An exposed phenylalanine gives this target site its character: a flat, greasy ring on a helix, within reach of several binder side chains. The target is a putative transcriptional regulator from Bacillota, and the binder is a small helical protein. Everything said here about structure or binding comes from a computer model's prediction, not from an experiment.

Target sequence: MTRHKRERFKQLRRAYGTQDKVGAAVGVTGTMIRYIENGNATPSGKLMLKLSFLFDTPVNELFPDVEMEAQSEAVLDALR
Starting binder sequence: SDLIDPTATDPASLPPDIRDFGQTLARTIGTLRRTKAAQAAGAGDRAALDRRERLVRSNQATYRLLRDASVRRLAQ

In silico complex, binder last:
């Protein structure tokens, strides 16, 4: 399920510029930014942080799907 | 302050992606601590420093969640 999961990223990317411009700022291709933005790839931890600092926005707001999966796993473990 | 190196208690073997996240964050925390020391001497923009600190604290919390999930997967 990829609907709406990275909407904050898309908003901030559009405010910053093109996917190519963001890619240049963090050292990846614009194509990689497109995959990340649309939920088709999850960036490395280092790239996540570079994007977080570029957009001045926490990783959990840019990539809520990533944190939600980890949180759900922790909740399920605690219920056992 | 709560700006503690998040890797201090990490297991000896973590997946490279998780290790890279933690190491990058630890370097950022070190830089932030030095900037805070300089700000105490009257340099810099306090509001910008506070925003960066909140960002780093949020990313510390996220790192710990991702690290713990990774450790659980390795234990399975």
């Amino acid at each position: 399920m990829t609907r709406h999961k990275r909407e904050r990223f898309k908003q901030l990317r559009r405010a910053y510029g093109t996917q190519d411009k963001v890619g240049a700022a963090v050292g990846v291709t614009g194509t990689m930014i497109r995959y990340i933005e649309n939920g088709n790839a999850t960036p490395s931890g280092k790239l996540m942080l570079k994007l977080s600092f570029l957009f001045d926005t926490p990783v959990n707001e840019l990539f809520p799907d990533v944190e939600m999966e980890a949180q759900s796993e922790a909740v399920l473990d605690a219920l056992r | 302050s709560d700006l503690i190196d998040p890797t201090a208690t990490d297991p000896a073997s973590l997946p490279p992606d998780i290790r890279d996240f933690g190491q990058t964050l630890a370097r950022t925390i070190g830089t932030l601590r030095r900037t805070k020391a300089a700000q105490a001497a009257g340099a810099g923009d306090r509001a910008a420093l506070d925003r960066r600190e909140r960002l780093v604290r949020s990313n510390q919390a996220t790192y710990r969640l991702l690290r713990d999930a990774s450790v659980r997967r390795l234990a399975q």

The phenylalanine is the target's Phe53. In the starting design, the binder's Thr28, Arg52, Leu55 and Val56 all rest against it. Around it lie the target's greasy Leu49, Val59 and Val66, the exposed backbone near Gly45, and an acidic stretch containing Glu67, Glu73 and Asp77. Two binder helices cover the site. Of the binder positions discussed below, 17 to 33 lie in the first helix and 51 to 73 in the second. The starting design is the first current lead, and each variant is compared with the lead of its moment.

## Variant 1: Leu65Gln

Problem: Binder Leu65 lies against the target's Glu67 and Gln71. What happens when the mutation Leu65Gln makes this side chain polar?

Solution: Predicted binding is reduced, and the current lead stays. Gln65 keeps only a faint touch on Glu67. Nearby, Thr62 loses Val59 and its hydrogen bond to Glu67, and Leu66 loses Val66. Glutamine is probably too polar to replace leucine's greasy contact here.

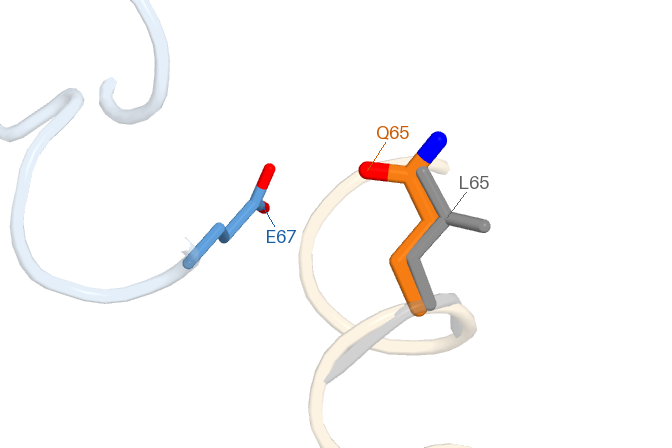
Leu65Gln in close-up, with the old side chain in gray, the new one in orange and the target's Glu67 in blue. Here and below, any dashes link polar atoms that lie close in one sampled model; the text goes by what most predictions agree on, which may be fewer bonds.

## Variant 2: Phe21Ala/Arg51Thr/Arg52Asp

Problem: Binder Phe21 fills a patch formed by the target's Gly45, Met48, Leu49 and Val59. Arg51 lightly grazes Asp56, and Arg52 lies along Phe53. Can all three be replaced by smaller side chains, one of them acidic?

Solution: This combination is predicted to be very harmful, so the lead is unchanged. The model no longer settles on a reliable placement for the binder, leaving no new contacts to interpret. Losing the large ring of Phe21 is a plausible contributor, but the three mutations cannot be separated.

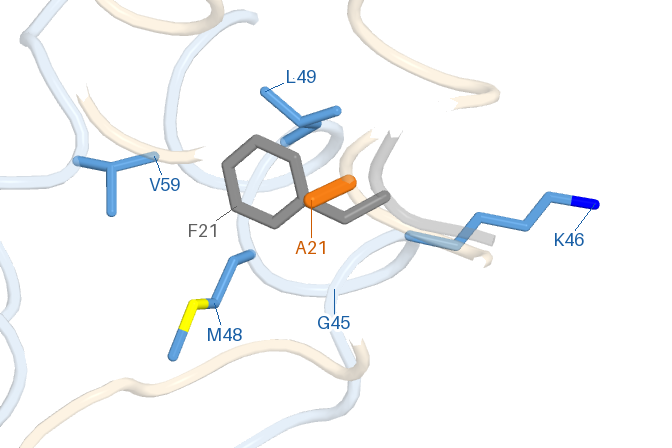
Phe21Ala in close-up, with the target's Gly45, Lys46, Met48, Leu49 and Val59.

## Variant 3: Tyr63Phe

Problem: Binder Tyr63 has no steady contact with the target. Does removing its hydroxyl, through Tyr63Phe, matter?

Solution: The variant ranks lower, and the current lead is kept. Phe63 has no steady target contact either, so the contacts do not explain the loss.

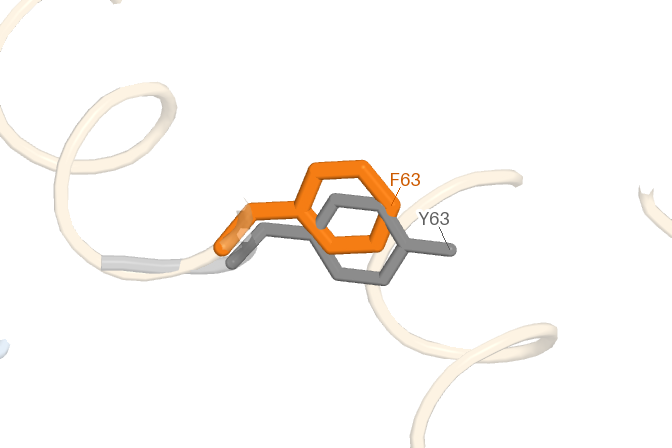
Tyr63Phe in close-up, with no target residue near enough to be drawn.

## Variant 4: Phe21Tyr/Gln23Glu/Arg33Lys

Problem: Phe21 still covers Gly45, Met48, Leu49 and Val59 of the target, while binder residues Gln23 and Arg33 touch nothing steadily. What does this trio of mild mutations do?

Solution: Predicted affinity increases, and this variant becomes the current lead. Tyr21 holds the same four target residues, while positions 23 and 33 remain without steady contacts. Binder Asp20 now reaches Lys46 and hydrogen-bonds to its backbone, although Leu25 loses Leu49. The new Asp20 contact may help, but the gain cannot be assigned to any one mutation.

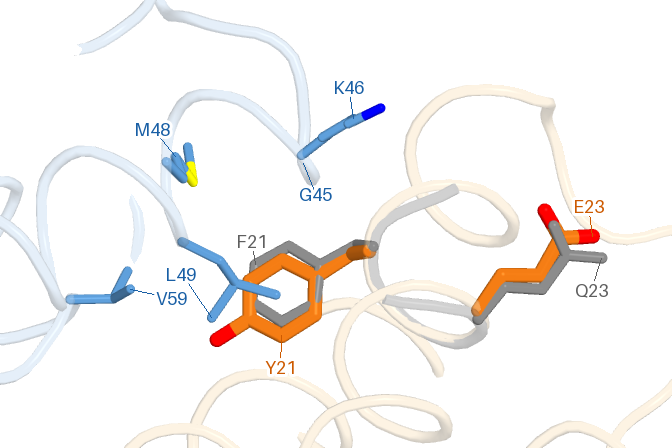
Phe21Tyr and Gln23Glu in close-up, with the target's Gly45, Lys46, Met48, Leu49 and Val59.

## Variant 5: Tyr63Phe

Problem: Tyr63Phe returns, now on the new lead. Tyr63 still lacks a steady target contact. Does the changed background alter the answer?

Solution: It does not: the mutation is again predicted to diminish binding, and the lead stands. As before, neither ring has a steady partner on the target, and the cause remains unclear from the contacts.

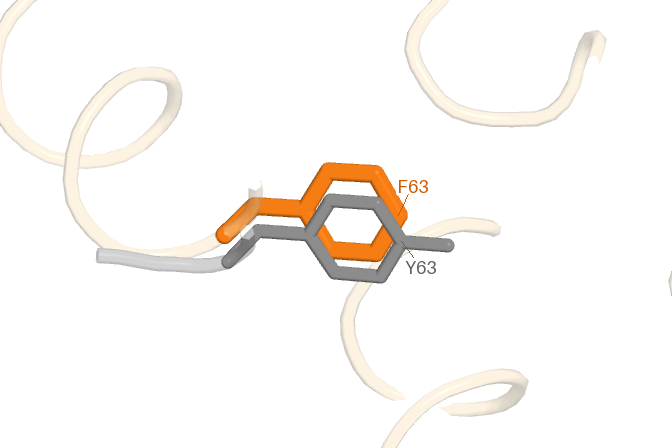
Tyr63Phe in close-up on the newer lead, with no target residue near enough to be drawn.

## Variant 6: Thr24Val

Problem: Binder Thr24 sits against the target's Leu49. Would the greasier valine, of similar size, suit that neighbor better?

Solution: Thr24Val is predicted to be harmful, and the current lead remains. Val24 does keep Leu49 and adds Lys46, but Asp20 loses both its contact with Lys46 and its hydrogen bond to that residue's backbone. The lost polar contact probably outweighs the small greasy gain.

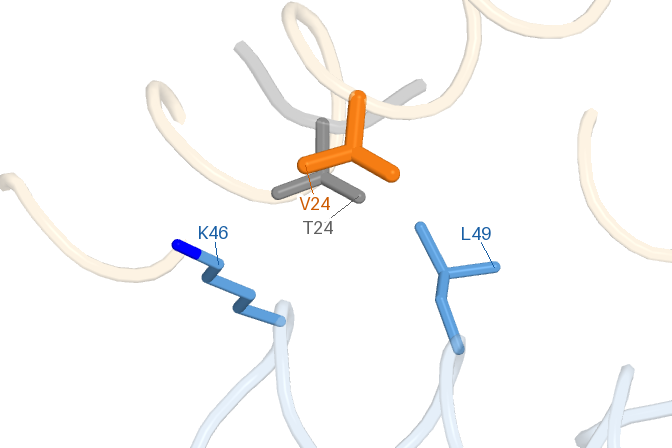
Thr24Val in close-up, with the target's Lys46 and Leu49.

## Variant 7: Tyr21Met

Problem: In the current lead, Tyr21 covers the target's Gly45, Met48, Leu49 and Val59. Can a flexible, unbranched methionine take the place of the ring?

Solution: Predicted binding is improved, and Tyr21Met is carried forward in the new lead. The contact list actually shrinks: Met21 keeps Gly45 and Leu49 only, Asp20 loses its hydrogen bond to the backbone of Lys46, and Ala69 loses Ala70. Methionine's greasy character fits the patch, but the contacts do not show why it outdoes tyrosine.

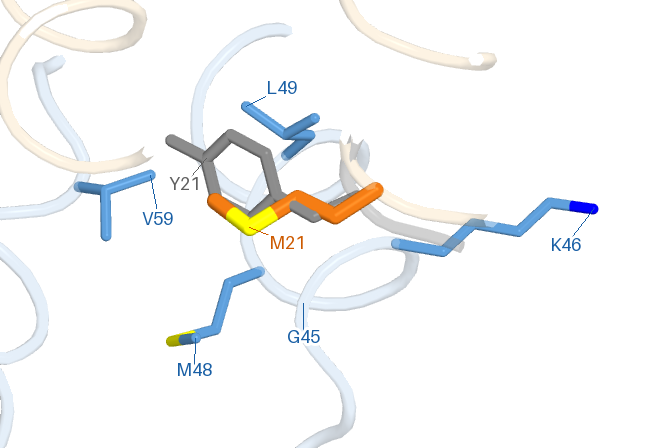
Tyr21Met in close-up, with the target's Gly45, Lys46, Met48, Leu49 and Val59.

## Variant 8: Met21Asn

Problem: Met21 now touches Gly45 and Leu49 of the target. What if it becomes asparagine, which is shorter and polar?

Solution: Met21Asn ranks far lower, so the lead keeps its methionine. The binder shifts on the target. Asn21 retains Leu49 alone, and Thr28 loses Phe53, even though Asp17 and Tyr63 pick up contacts with Gly45. A short polar side chain is probably a poor match for this greasy patch.

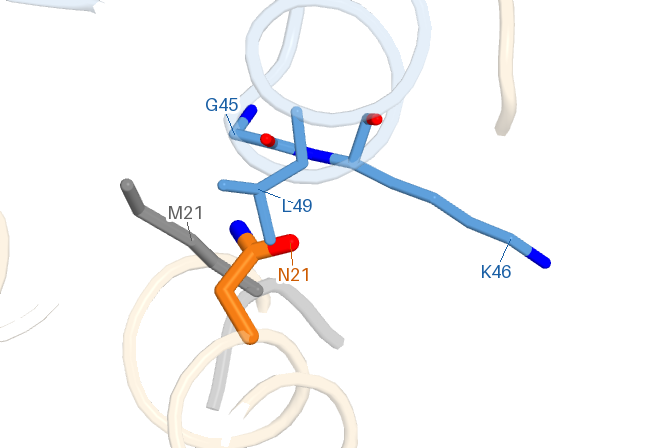
Met21Asn in close-up, with the target's Gly45, Lys46 and Leu49.

## Variant 9: Leu66Glu

Problem: Binder Leu66 rests against the target's Val66. Can a negatively charged side chain stand in for it?

Solution: Predicted affinity decreases sharply, and the current lead survives. Glu66 only grazes Val66 and Ala70. Arg52 gains a salt bridge with Asp56, which evidently does not compensate in the prediction. The likely reason is that a charge sits badly beside greasy valine.

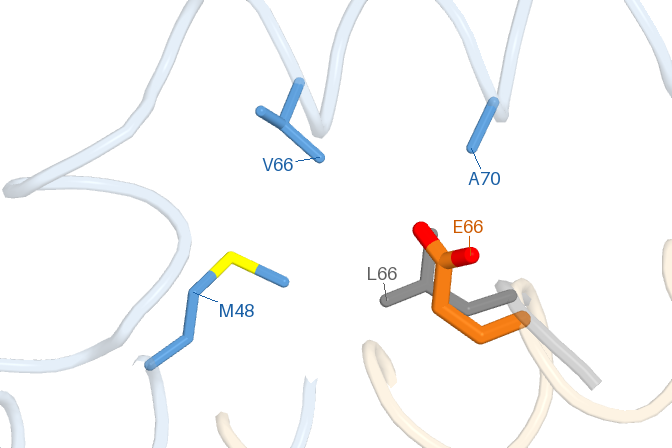
Leu66Glu in close-up, with the target's Met48, Val66 and Ala70.

## Variant 10: Asp17Gln/Val56Phe/Arg72Val

Problem: Binder Asp17 touches Ser44 and hydrogen-bonds to the backbone of Gly45. Val56 lies against Phe53, and Arg72 against Ala74 and Asp77. What follows when all three change?

Solution: The combination is predicted to diminish binding severely, and the lead stays put. Gln17 hydrogen-bonds to the backbone of Pro43 and touches Ser44 and Met48, but Phe56 and Val72 have no steady target contacts. Thr62 also loses Val59 and Glu67. Fewer contacts along the second helix may explain the drop, without showing which mutation is to blame.

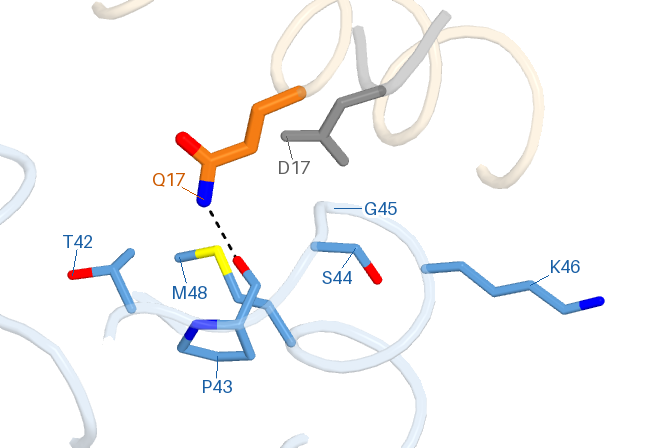
Asp17Gln in close-up, with the target's Thr42, Pro43, Ser44, Gly45, Lys46 and Met48.

## Variant 11: Asp17Trp/Leu25Ile/Arg72Ser

Problem: Asp17 again starts with Ser44 and the backbone of Gly45, and Arg72 with Ala74 and Asp77. Leu25 merely grazes Leu49. How does this second trio fare?

Solution: It ranks far lower, and the current lead holds. Trp17 moves to Val66, Ile25 gains a firmer contact with Leu49, and Ser72 reaches nothing steadily. Thr62 loses its hydrogen bond to Glu67. Bulky, greasy tryptophan cannot replace aspartate's charge, a possible factor among three mutations that are not separated.

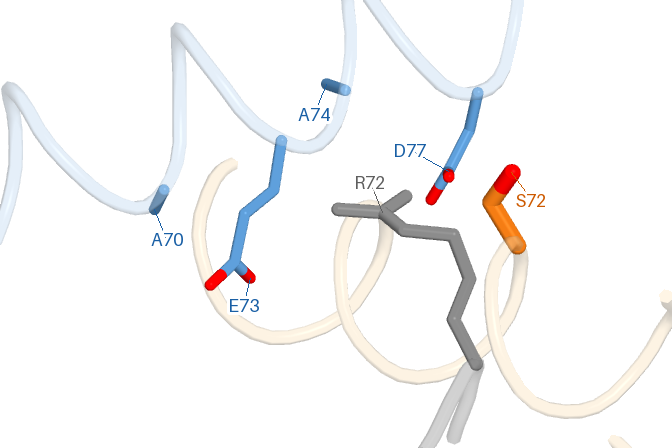
Arg72Ser in close-up, with the target's Ala70, Glu73, Ala74 and Asp77.

## Variant 12: Arg51Lys/Arg52Tyr/Asn59Arg

Problem: Arg51 grazes Asp56 and Arg52 lies along Phe53. Asn59 does more: it touches Leu49 and Val59, and hydrogen-bonds to Ser52 and to the backbone of Val59. What happens when all three are replaced?

Solution: Predicted binding is greatly reduced, so nothing carries forward. The binder adopts a different pose, in which Arg59 meets Phe53 and Asp56 and hydrogen-bonds to the backbone of Phe53. Lys51 and Tyr52 have no steady contacts. Arginine's greater size and charge may not fit where asparagine sat, but this trio alone cannot settle that.

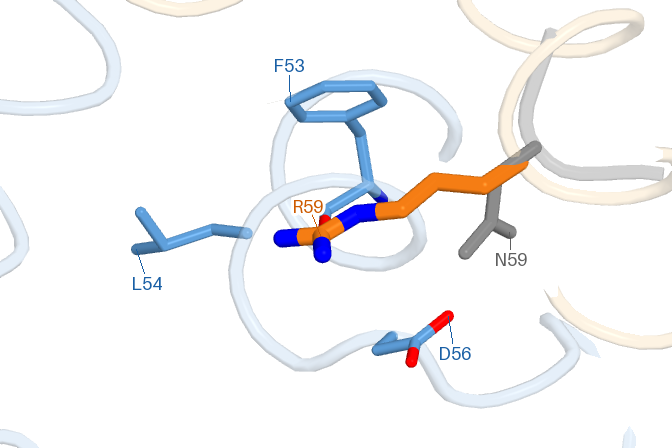
Asn59Arg in close-up, from the triple variant, with the target's Phe53, Leu54 and Asp56.

## Variant 13: Leu65Asp

Problem: In the current lead, Leu65 touches Glu67, Ala70 and Gln71. What does an acidic side chain do there, close to the target's own acid?

Solution: Leu65Asp is predicted to be harmless: it ranks about level with the lead, which is retained. Asp65 sits near the like charge of Glu67 but hydrogen-bonds to Gln71. Ala69 also gains Ala70, and Arg72 hydrogen-bonds to that residue's backbone. These polar gains may offset the lost greasy contact.

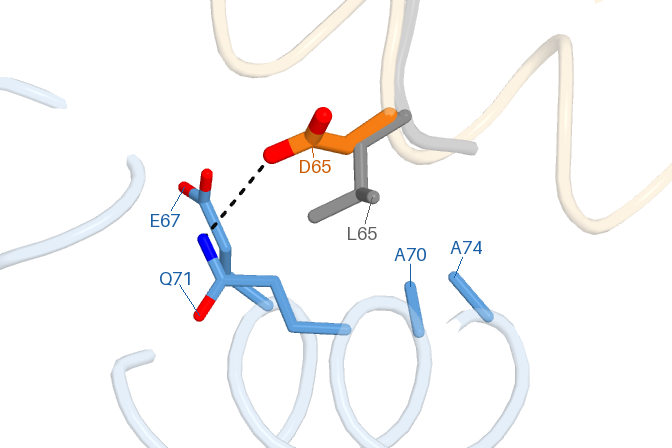
Leu65Asp in close-up, with the target's Glu67, Ala70, Gln71 and Ala74.

## Variant 14: Asp17Phe/Leu25Gly/Leu55Glu

Problem: Asp17 holds Ser44 and the backbone of Gly45, Leu25 grazes Leu49, and Leu55 nestles among Phe53, Asp56, Thr57 and Pro58. Can the binder tolerate all three replacements?

Solution: A large loss is predicted, and the current lead is untouched. The model finds no dependable placement, so there are no new contacts to read. Putting a negative charge at position 55, near Asp56, is one plausible problem, though the mutations are not tested apart.

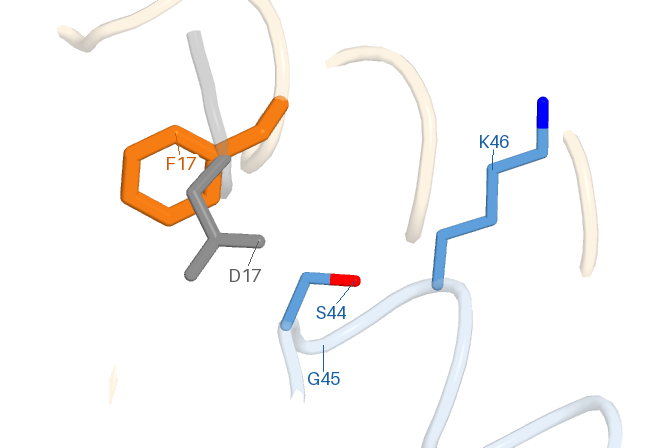
Asp17Phe in close-up, with the target's Ser44, Gly45 and Lys46.

## Variant 15: Asn59Arg

Problem: Asn59Arg now appears alone. The old asparagine touches Leu49 and Val59 and hydrogen-bonds to Ser52 and the backbone of Val59. Is this single mutation tolerated?

Solution: On its own it is predicted to be very harmful, and the lead remains. The pose again differs, with Arg59 at Phe53 and Asp56 and hydrogen-bonded to the backbone of Phe53. The longer, charged side chain probably cannot occupy asparagine's place.

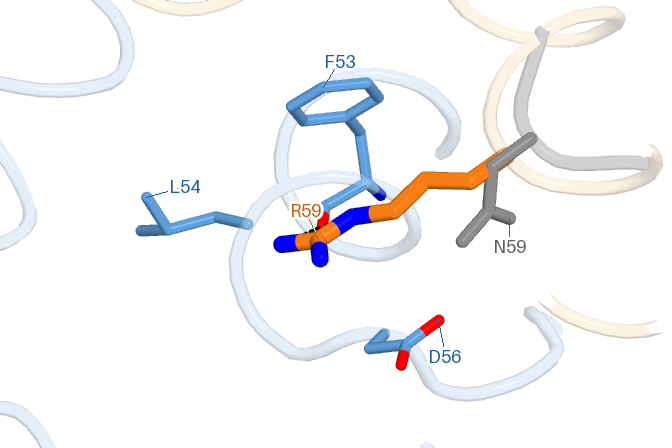
Asn59Arg in close-up, as a single mutation, with the target's Phe53, Leu54 and Asp56.

## Variant 16: Met21Pro/Arg52Glu/Leu55Arg

Problem: Met21 touches Gly45 and Leu49, Arg52 lies along Phe53, and Leu55 contacts Phe53, Asp56, Thr57 and Pro58. What becomes of the complex when all three change?

Solution: Predicted affinity falls steeply, leaving the current lead in place. No trustworthy pose emerges. Proline tends to disrupt helices, which may contribute at position 21, but the effects of the three cannot be disentangled.

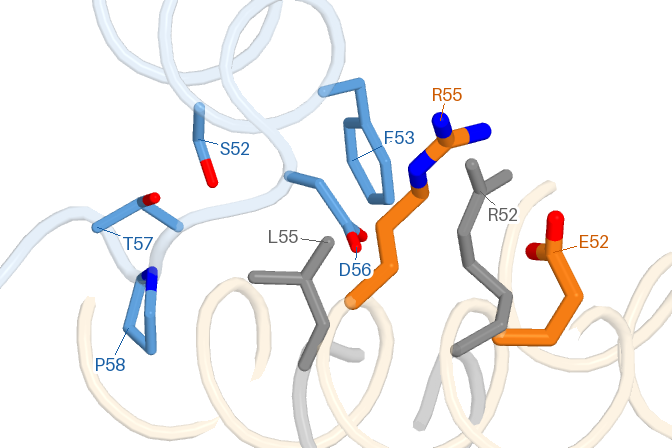
Leu55Arg and Arg52Glu in close-up, with the target's Ser52, Phe53, Asp56, Thr57 and Pro58.

## Variant 17: Val56Leu

Problem: Val56 rests against the target's Phe53. Does one more carbon, in Val56Leu, make a difference?

Solution: The mutation is predicted to boost binding, and the variant takes over as the current lead. Leu56 keeps the same partner, Phe53. Its slightly larger greasy side chain may cover the ring better.

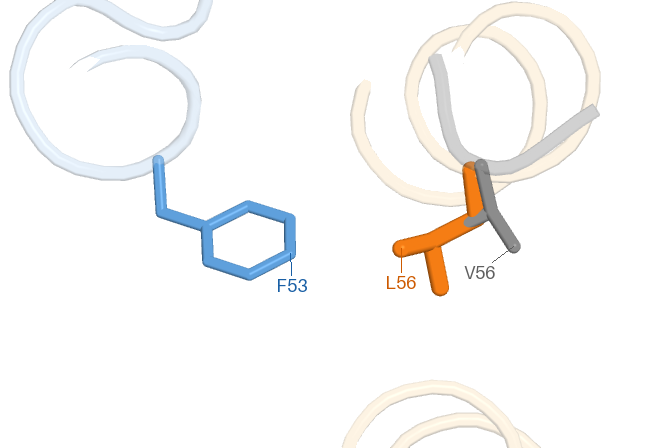
Val56Leu in close-up, with the target's Phe53.

## The final design

The last lead is the overall best, and it ranks far higher than the starting design. It carries Phe21Met, Gln23Glu, Arg33Lys and Val56Leu.

Final binder sequence: SDLIDPTATDPASLPPDIRDMGETLARTIGTLKRTKAAQAAGAGDRAALDRRERLLRSNQATYRLLRDASVRRLAQ

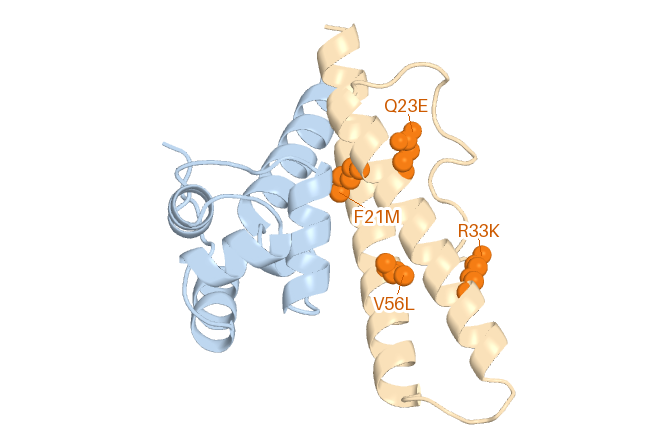
The whole final complex, with the target in pale blue, the binder in pale orange and the side chains that differ from the start as orange spheres.

## What this target wants from a binder

The predictions favor a greasy core. Position 21 wants a sizeable, flexible greasy side chain against Gly45 and Leu49: methionine ranks above tyrosine, and asparagine far below methionine. Position 56 favors leucine against Phe53. Leu66 belongs beside Val66, where glutamate is strongly disfavored. Leu55 also touches Phe53, but its replacements are tried only in combinations.

Polar positions need precision. Asn59 is best kept, since arginine alone is enough to upset the pose. Thr24 is preferred over valine. Asp17 reaches the backbone of Gly45, and Arg72 lies by Ala74 and Asp77; every variant that changes either ranks far lower, but always with other mutations present. Position 65 is more forgiving: aspartate is about neutral, while glutamine, tested on an earlier lead, is worse.

Avoid charge against the greasy patch and oversized replacements for Asn59. Keep Tyr63 too, although its contacts do not reveal why it matters.